# Mutating a minibinder against a phasin domain-containing protein

The starting design is a 72-residue minibinder that lays two helices along a helical surface of its target, a phasin domain-containing protein from unclassified Gammaproteobacteria.

Target sequence: MANDITKQWDEISKTAIESMKELGSINTTVIEKLTEQQLAVLNTCMQASQKELDLAASEKNIRDPQSLLAAQAELVAEYNSRLMNIVQSTGGILMNCNNEITDWADKGISVAQKSATKASPITIKKTAKKKTKKK

Starting binder sequence: SPPLSASERKKRYKKRLREFLAEAKKILDKVNKLQEKVAAAGLSGSPRGLYLARLHFHVTMLITILETLIAN

Modelled complex:
């Protein structure tokens, strides 16, 4: 009796640790991908700042301020396009992360249902009856 | 090859941030020098002067963001 309960808790603990390691692996992969997107944004901002400085220093733009503002408008359009691509990539990363977390959670529910079946058959019967009662 | 540890990833990330910070500070120095020339000419309120003031603000914000990310 006491040895069986101890072994059961050991098995539950091992399964929980393995489940947390899987979640940690998903988390690590997402962090790496989001970090690359953050660095892409920062690089884009850096390149934009350098190009804006170059425009202000250009002899053509010193003589003609309207040329400076027109060139800036073209630069902003380019930056918006680059940033939109990064937003789309970030959305894809987050969608894949949501799918992976959902799969992880479904696996954890399945493991918990198996453990509950071994520990409390009466509880499982009551839950199963409620599931089928409505239709 | 094994995947990088969390500590190694953080070190590489911060190294890349410090490289960006150094570049941003060089840009700010050049913006400051151009603003000094424009101010010496009495043209701080001109379109080019206002453009440089806006650029100075944006580069200063970028530096602040980088320093905050490095400190974390």
């Amino acid at each position: 009796m006491a040895n069986d309960i101890t072994k059961q808790w050991d098995e539950i603990s091992k399964t929980a640790i393995e489940s947390m390691k899987e979640l940690g692996s998903i988390n690590t992969t997402v962090i790496e991908k989001l970090t690359e997107q953050q660095l892409a944004v920062l690089n884009t901002c850096m390149q934009a700042s350098q190009k804006e400085l170059d425009l202000a220093a250009s002899e053509k733009n010193i003589r003609d301020p309207q040329s400076l503002l027109a060139a800036q408008a073209e630069l902003v359009a380019e930056y918006n396009s680059r940033l939109m691509n990064i937003v789309q990539s970030t959305g894809g990363i987050l969608m894949n992360c949501n799918n992976e977390i959902t799969d992880w959670a479904d696996k954890g529910i399945s493991v918990a249902q198996k453990s509950a079946t071994k520990a409390s058959p009466i509880t499982i019967k009551k839950t199963a009856k409620k599931k089928t009662k409505k239709k | 090859s094994p995947p990088l540890s969390a500590s190694e990833r953080k070190k590489r990330y911060k190294k890349r941030l410090r490289e960006f910070l150094a570049e941003a500070k060089k840009i700010l120095d050049k913006v400051n020098k151009l603003q000094e020339k424009v101010a010496a000419a009495g043209l701080s309120g001109s379109p080019r002067g206002l453009y440089l003031a806006r650029l100075h603000f944006h580069v200063t914000m970028l530096i602040t963001i980088l320093e905050t990310l490095i400190a974390n």

On binder helix 1, R9 and R16 form salt bridges with target E32 and E36, and Y13 hydrogen-bonds to target Q38. Binder F20, A24, I27, K30 and L34 then follow the target from L42 to A57. Helix 2 runs back alongside, with P47, R48 and Y51 near target A56 to Q72, L55 against target E52 and L53, and L62 and L66 over target L42 to M46.

All structures and binding changes here are computed predictions, not measurements. Each variant is built on the baseline, the best design so far, and compared with it.

## 1. R9Q/Y51F/L55F/L62D

R9Q/Y51F/L55F/L62D is predicted to be a far worse binder. No reliable pose emerges, so only the old contacts offer clues. L62D puts a charge where leucine meets target C45 and M46, a plausible major cost. However, the variant also removes the groups that bond to target E32 and the E52 backbone, and enlarges binder position 55.

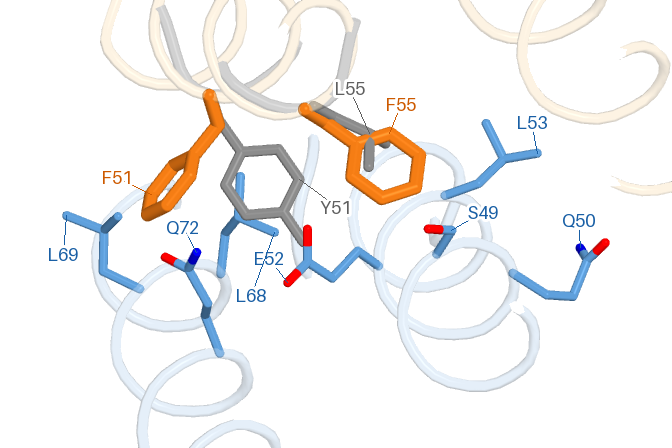
Y51F and L55F overlaid on the baseline pose near target E52, L53, L68 and Q72, with old side chains gray, new ones orange and target residues blue. Dashes in these pictures mark polar contacts in a single prediction; only those that persist from model to model count as bonds in the text.

## 2. A6P

In silico, the affinity of A6P declines relative to the baseline. Neither residue keeps a steady contact with the target, so the interface does not explain the loss. Proline may disturb the beginning of binder helix 1.

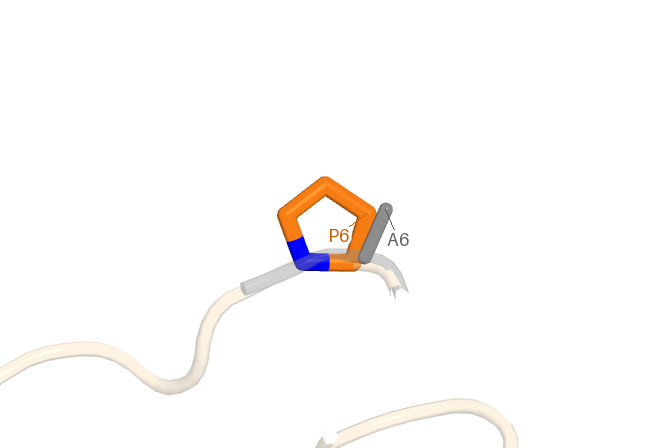
A6P, with the old binder laid onto the new pose and no target residue near enough to draw.

## 3. R9E

Computed against the baseline, R9E is strongly negative for binding. Binder R9 pairs with target E32, and the variant cannot be placed with confidence. Reversing the charge probably turns that attraction into repulsion, on a stretch of the target that also carries the acidic E36.

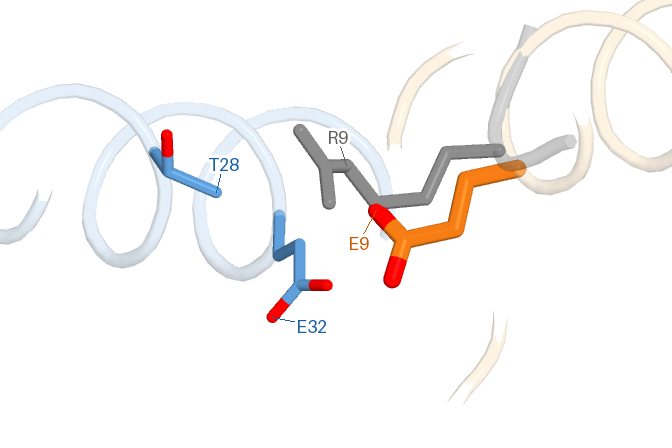
R9E overlaid on the baseline pose beside target T28 and E32.

## 4. V31T

For V31T, the prediction is enhanced binding. Valine and threonine both only graze target L53 from this helix 1 position, but nearby binder I27 gains contact with that leucine. The benefit may come from a small shift in packing, since the new hydroxyl shows no bond to the target. V31T becomes the baseline.

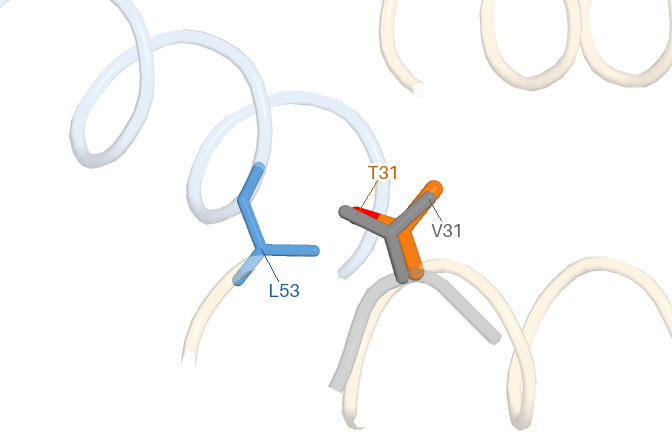
V31T beside target L53.

## 5. I27G/K30Y/P47D/L66W

I27G/K30Y/P47D/L66W is a far worse binder in the model, with no dependable pose. Glycine removes the side chain covering target S49, Q50 and L53 and may loosen helix 1. Bulky rings replace the side chains facing target L53 and L42, and a charge arrives beside target P65. Any of these could contribute.

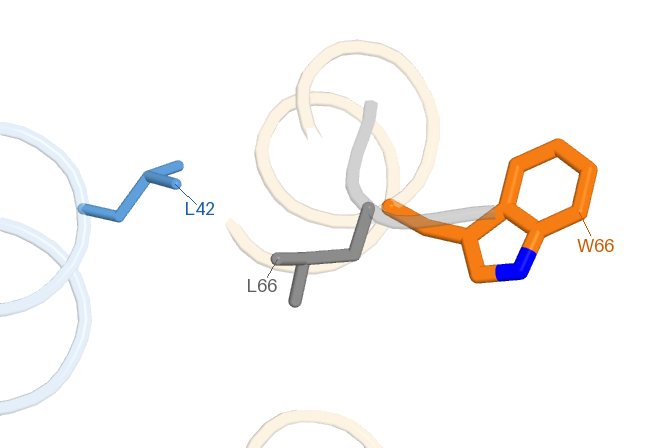
L66W overlaid on the baseline pose next to target L42.

## 6. I27Q

The modelled affinity of I27Q falls far below the baseline, and its placement is uncertain. Binder I27 sits mid-interface against target S49, Q50 and L53. Although serine and glutamine are polar, this patch appears to want a compact hydrophobic partner, perhaps because an enclosed amide gives up water without finding replacement hydrogen bonds.

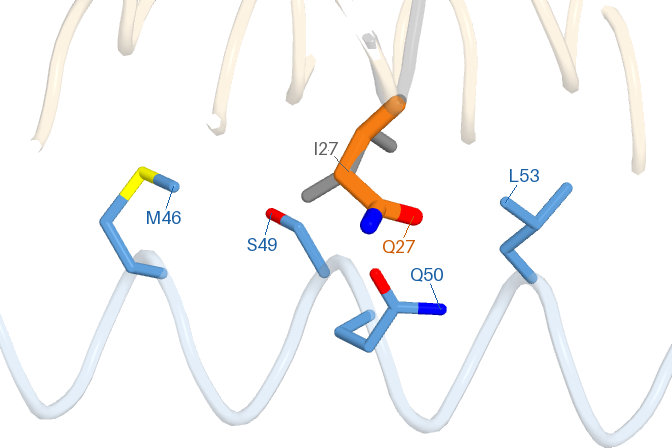
I27Q overlaid on the baseline pose among target M46, S49, Q50 and L53.

## 7. F20L

The computed outcome for F20L is flat for binding. Leucine keeps the ring's contacts with target L42 and N43, but both it and binder A24 lose target M46. In exchange, binder I27 reaches target M46, L17 meets target L39, and R16 regains a salt bridge to target E36 that this baseline lacks. Gains and losses seem to cancel, and the baseline keeps F20.

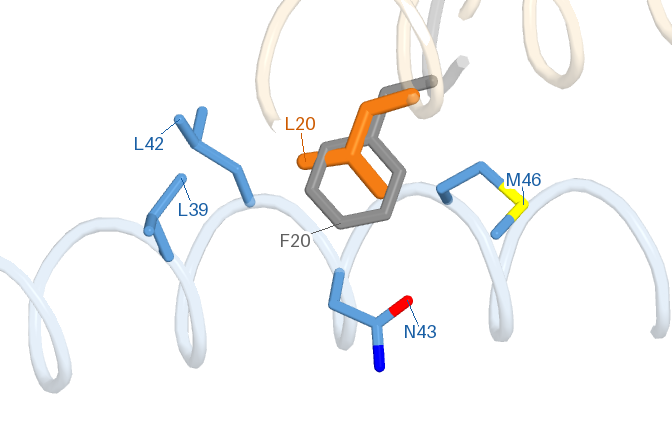
F20L with target L39, L42, N43 and M46.

## 8. R16L/K30R/L55A/L62Y

The predicted call on R16L/K30R/L55A/L62Y is greatly reduced binding. The complex is too uncertain to read new contacts. L55A strips most of a side chain lying on target S49, E52 and L53, while L62Y may crowd target C45 and M46. R16L also removes a positive charge near target E36. K30R conserves charge, but its effect cannot be separated from the rest.

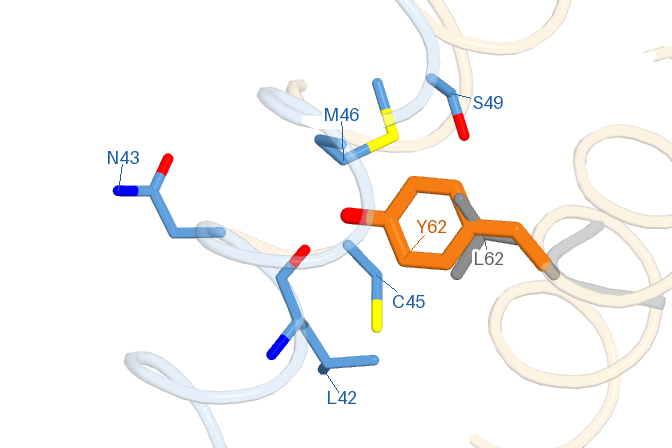
L62Y overlaid on the baseline pose near target L42, C45 and M46.

## 9. F20L/A24G/L43A/P47V

F20L/A24G/L43A/P47V is predicted to be a better binder. On helix 2, V47 keeps proline's contact with target P65 and adds target L69, extending the hydrophobic packing. Binder L20 touches target L42, N43 and M46, G24 only brushes that methionine, and loop position 43 has no steady contact before or after.

The gains at binder R16, L17 and I27 seen with F20L recur. Because F20L alone is neutral, the improvement probably needs at least one of the other mutations, with V47 a plausible candidate. All four join V31T in the new baseline.

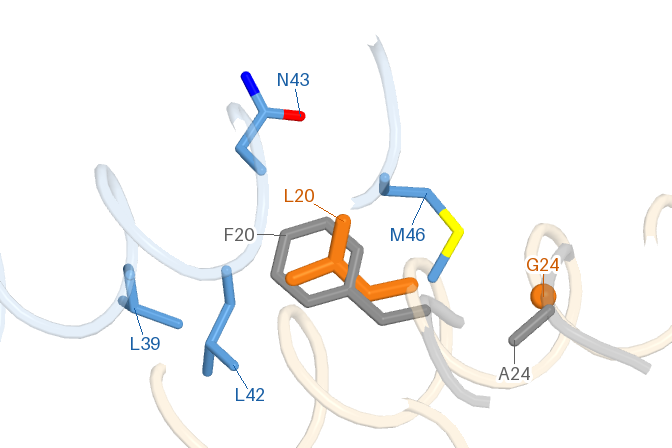
F20L and A24G with target L39, L42, N43 and M46.

## 10. R16W/I27L/R48N/L55N

In silico, the affinity of R16W/I27L/R48N/L55N drops steeply. Binder W16 still lies on target L39 but cannot form the salt bridge to target E36, and L27 trades target M46 for L53. Binder N48 and N55 hydrogen-bond to the target backbone at N61 and E52, yet lose their predecessors' packing. Binder Y51 also lets go of target E52, and binder L52 of target A56. The new polar bonds apparently cannot make up for these losses.

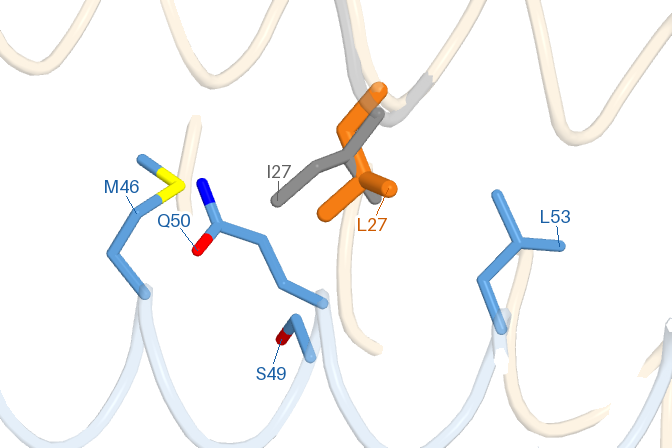
I27L among target M46, S49, Q50 and L53.

## 11. L20M

Compared with the baseline, L20M computes as neutral. Methionine holds target L42 and N43 but loses target M46. Binder position 20 seems to accept hydrophobic side chains of several shapes, and leucine stays.

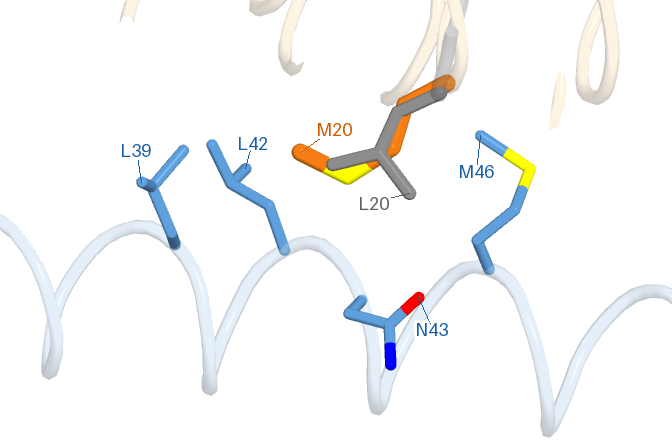
L20M beside target L39, L42, N43 and M46.

## 12. R9H/T31V/Y51F/R54Q

For R9H/T31V/Y51F/R54Q, the prediction is essentially no effect on binding. Binder H9 rests against target E32 and T35, while V31 remains marginal at target L53. F51 loses the hydrogen bond to the target E52 backbone but keeps the ring's packing on target E52, A56, L68 and Q72. This suggests that the ring matters more than the hydroxyl, although a new bond from binder Q54 to target Q72 may compensate. None is carried forward.

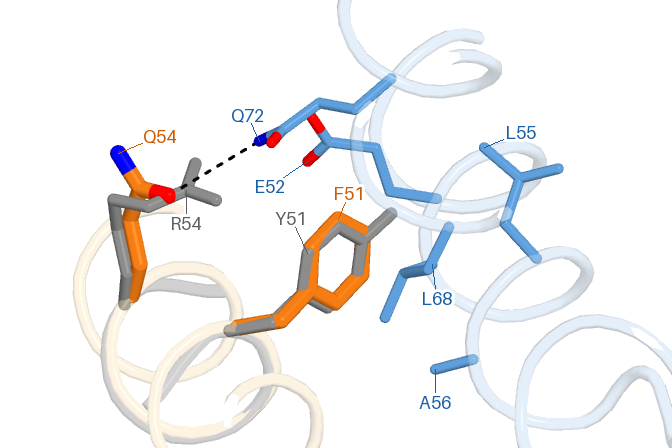
Y51F and R54Q with target E52, A56, L68 and Q72.

## 13. L17V/G24I/T31V/V59T

L17V/G24I/T31V/V59T is expected to be a much worse binder, and no trustworthy pose results. Isoleucine at binder position 24 may collide with target M46, where alanine and glycine both fit. L17V shortens a side chain touching target L39, and V59T adds polarity near target S49. The new beta-branched residues at 17 and 24 could also weaken helix 1, so the cause stays open.

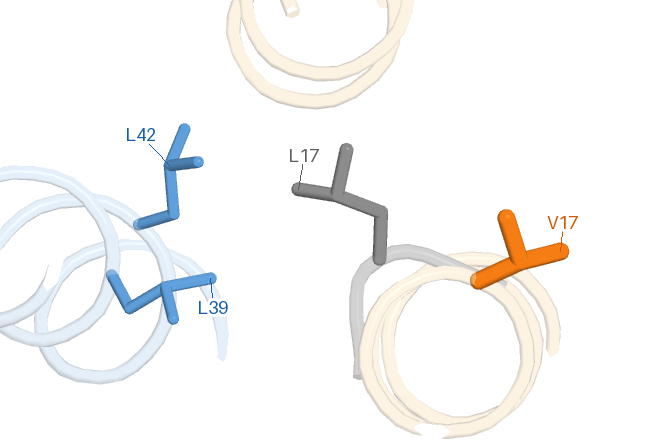
L17V overlaid on the baseline pose near target L39 and L42.

## 14. R16P

The computed affinity of R16P declines sharply, leaving the binding mode unresolved. Binder R16 pairs with target E36 and leans on target L39. Proline has neither its charge nor its reach, and lacks the backbone NH that a helix uses for hydrogen bonding, so it probably distorts helix 1 as well.

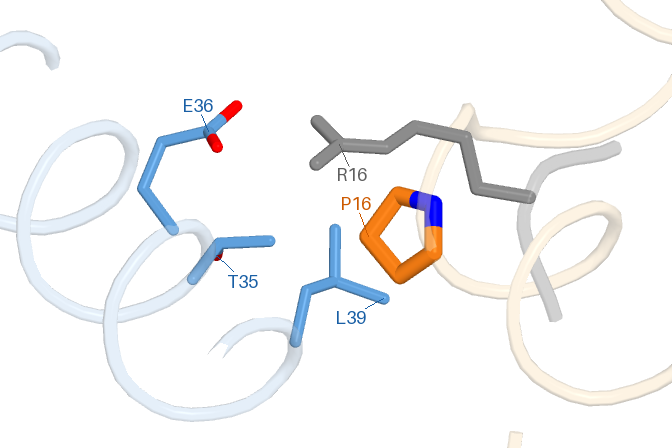
R16P overlaid on the baseline pose beside target T35, E36 and L39.

## 15. R16N/V47Y/R48I/Y51A

Modelled against the baseline, R16N/V47Y/R48I/Y51A is negative for binding. Binder Y47 spreads over target P65, L68, L69 and Q72 and hydrogen-bonds to that glutamine. I48 packs against target A56, I62 and L68 but lacks arginine's bond to the target backbone. Meanwhile, A51 gives up nearly all of the tyrosine's contacts, and N16 loses the salt bridge to target E36. These losses appear to outweigh the extra coverage at position 47.

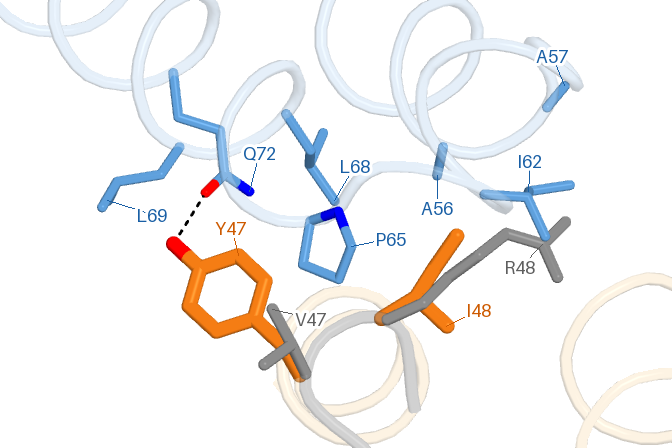
V47Y and R48I with target A56, I62, P65, L68, L69 and Q72.

## 16. T31V

The predicted call on T31V is that it leaves binding about the same. Either residue just skims target L53. This reverses the mutation that helps in variant 4, so threonine's advantage seems to depend on the surrounding sequence. The baseline retains T31.

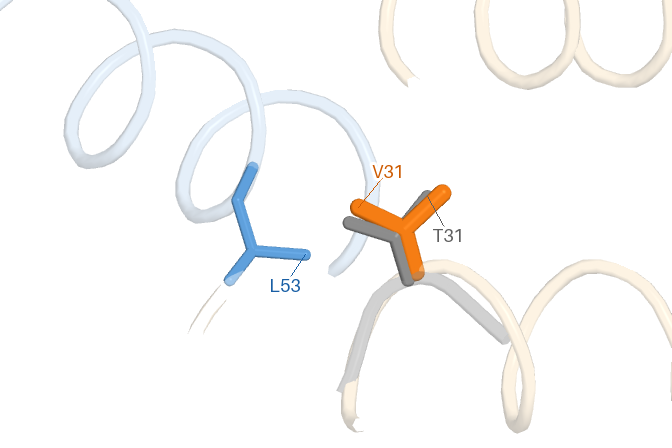
T31V beside target L53.

## 17. L62I

L62I gives no appreciable change in predicted binding. On binder helix 2, isoleucine keeps contact with target C45 and drops target M46. Similar size and hydrophobicity appear sufficient, perhaps because helix 1 also covers that methionine. Leucine stays.

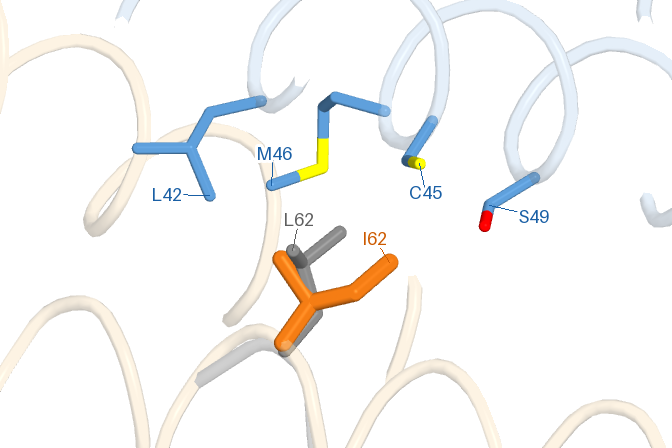
Binder L62I near target L42, C45, M46 and S49.

## 18. I27V

In silico, the affinity of I27V is on par with the baseline. Valine stays on target S49 and Q50 and exchanges target M46 for L53. Set beside I27Q, this suggests that nonpolar character matters more here than isoleucine's extra carbon. The baseline keeps I27.

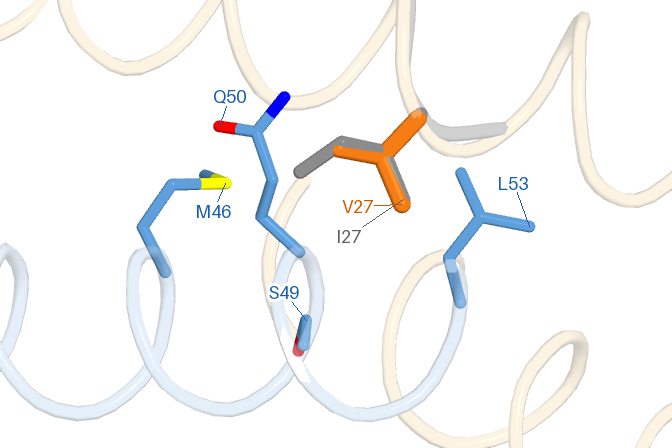
I27V among target M46, S49, Q50 and L53.

## 19. R9E/L20I/R48A/L66T

The computed outcome for R9E/L20I/R48A/L66T is negative for binding. Binder E9 sits close to the like charge of target E32, and A48 loses both the bond to the target A56 backbone and the packing on target I62. I20 retains leucine's contacts, and position 66 stays peripheral.

Elsewhere, binder E23 and I27 leave target M46, while R54 gains a salt bridge to target E52 and L34 reaches target A56. R9E is a likely contributor given variant 3, although the loss is smaller in this different background.

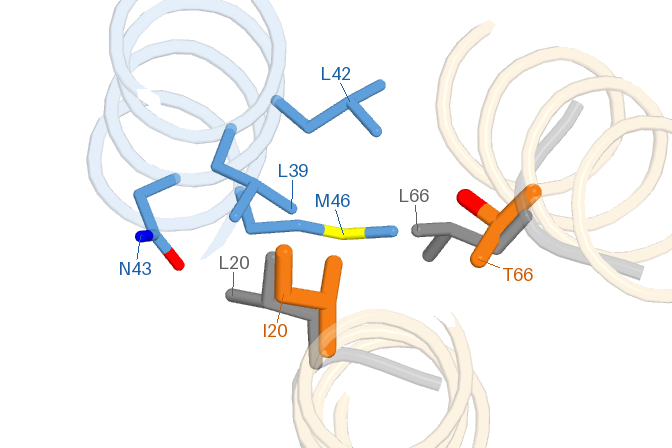
L20I and L66T with target L39, L42, N43 and M46.

## The final design

The best design is variant 9, which carries F20L/A24G/V31T/L43A/P47V relative to the start. It is predicted to bind far better than the starting design, and its interface is modelled with confidence.

Final binder sequence: SPPLSASERKKRYKKRLRELLAEGKKILDKTNKLQEKVAAAGASGSVRGLYLARLHFHVTMLITILETLIAN

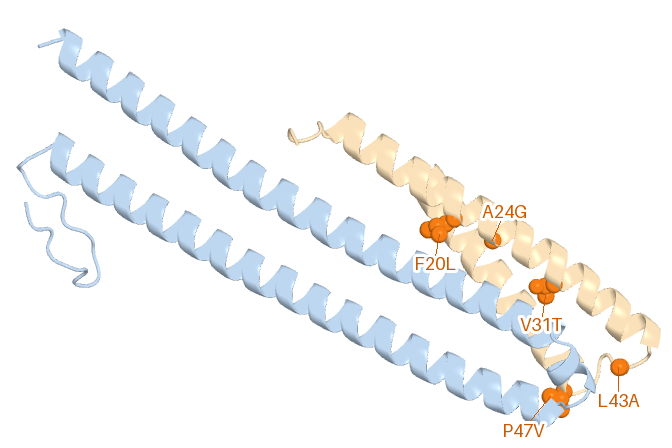
The final complex, with the target pale blue, the binder pale orange and side chains that differ from the start as orange spheres.

## What this target wants from a binder

The predictions favor a hydrophobic strip along target L39 to A57, supplied by binder L17, L20, I27, L34, L52, L55 and L62. Position 20 accepts phenylalanine, leucine or methionine, position 27 isoleucine or valine, and position 62 leucine or isoleucine. A small residue looks safest at 24, opposite target M46, and threonine at 31 is at least as good as valine.

At the acidic end, the favored design keeps R9 near target E32 and R16 paired with target E36, with Y13 between them bonding to target Q38. At the other end, it places a hydrophobic residue at 47 against target P65 and L69, an arginine at 48 that both packs and reaches the target backbone, and an aromatic ring at 51. These last preferences are inferred from combined mutations.

The clearest things to avoid for predicted binding are a negative charge at 9, a polar side chain such as glutamine at 27, and proline in helix 1. Combined variants also argue, less directly, against charge or bulk at 62, bulk at 24, and shrinking the side chains at 48, 51 or 55.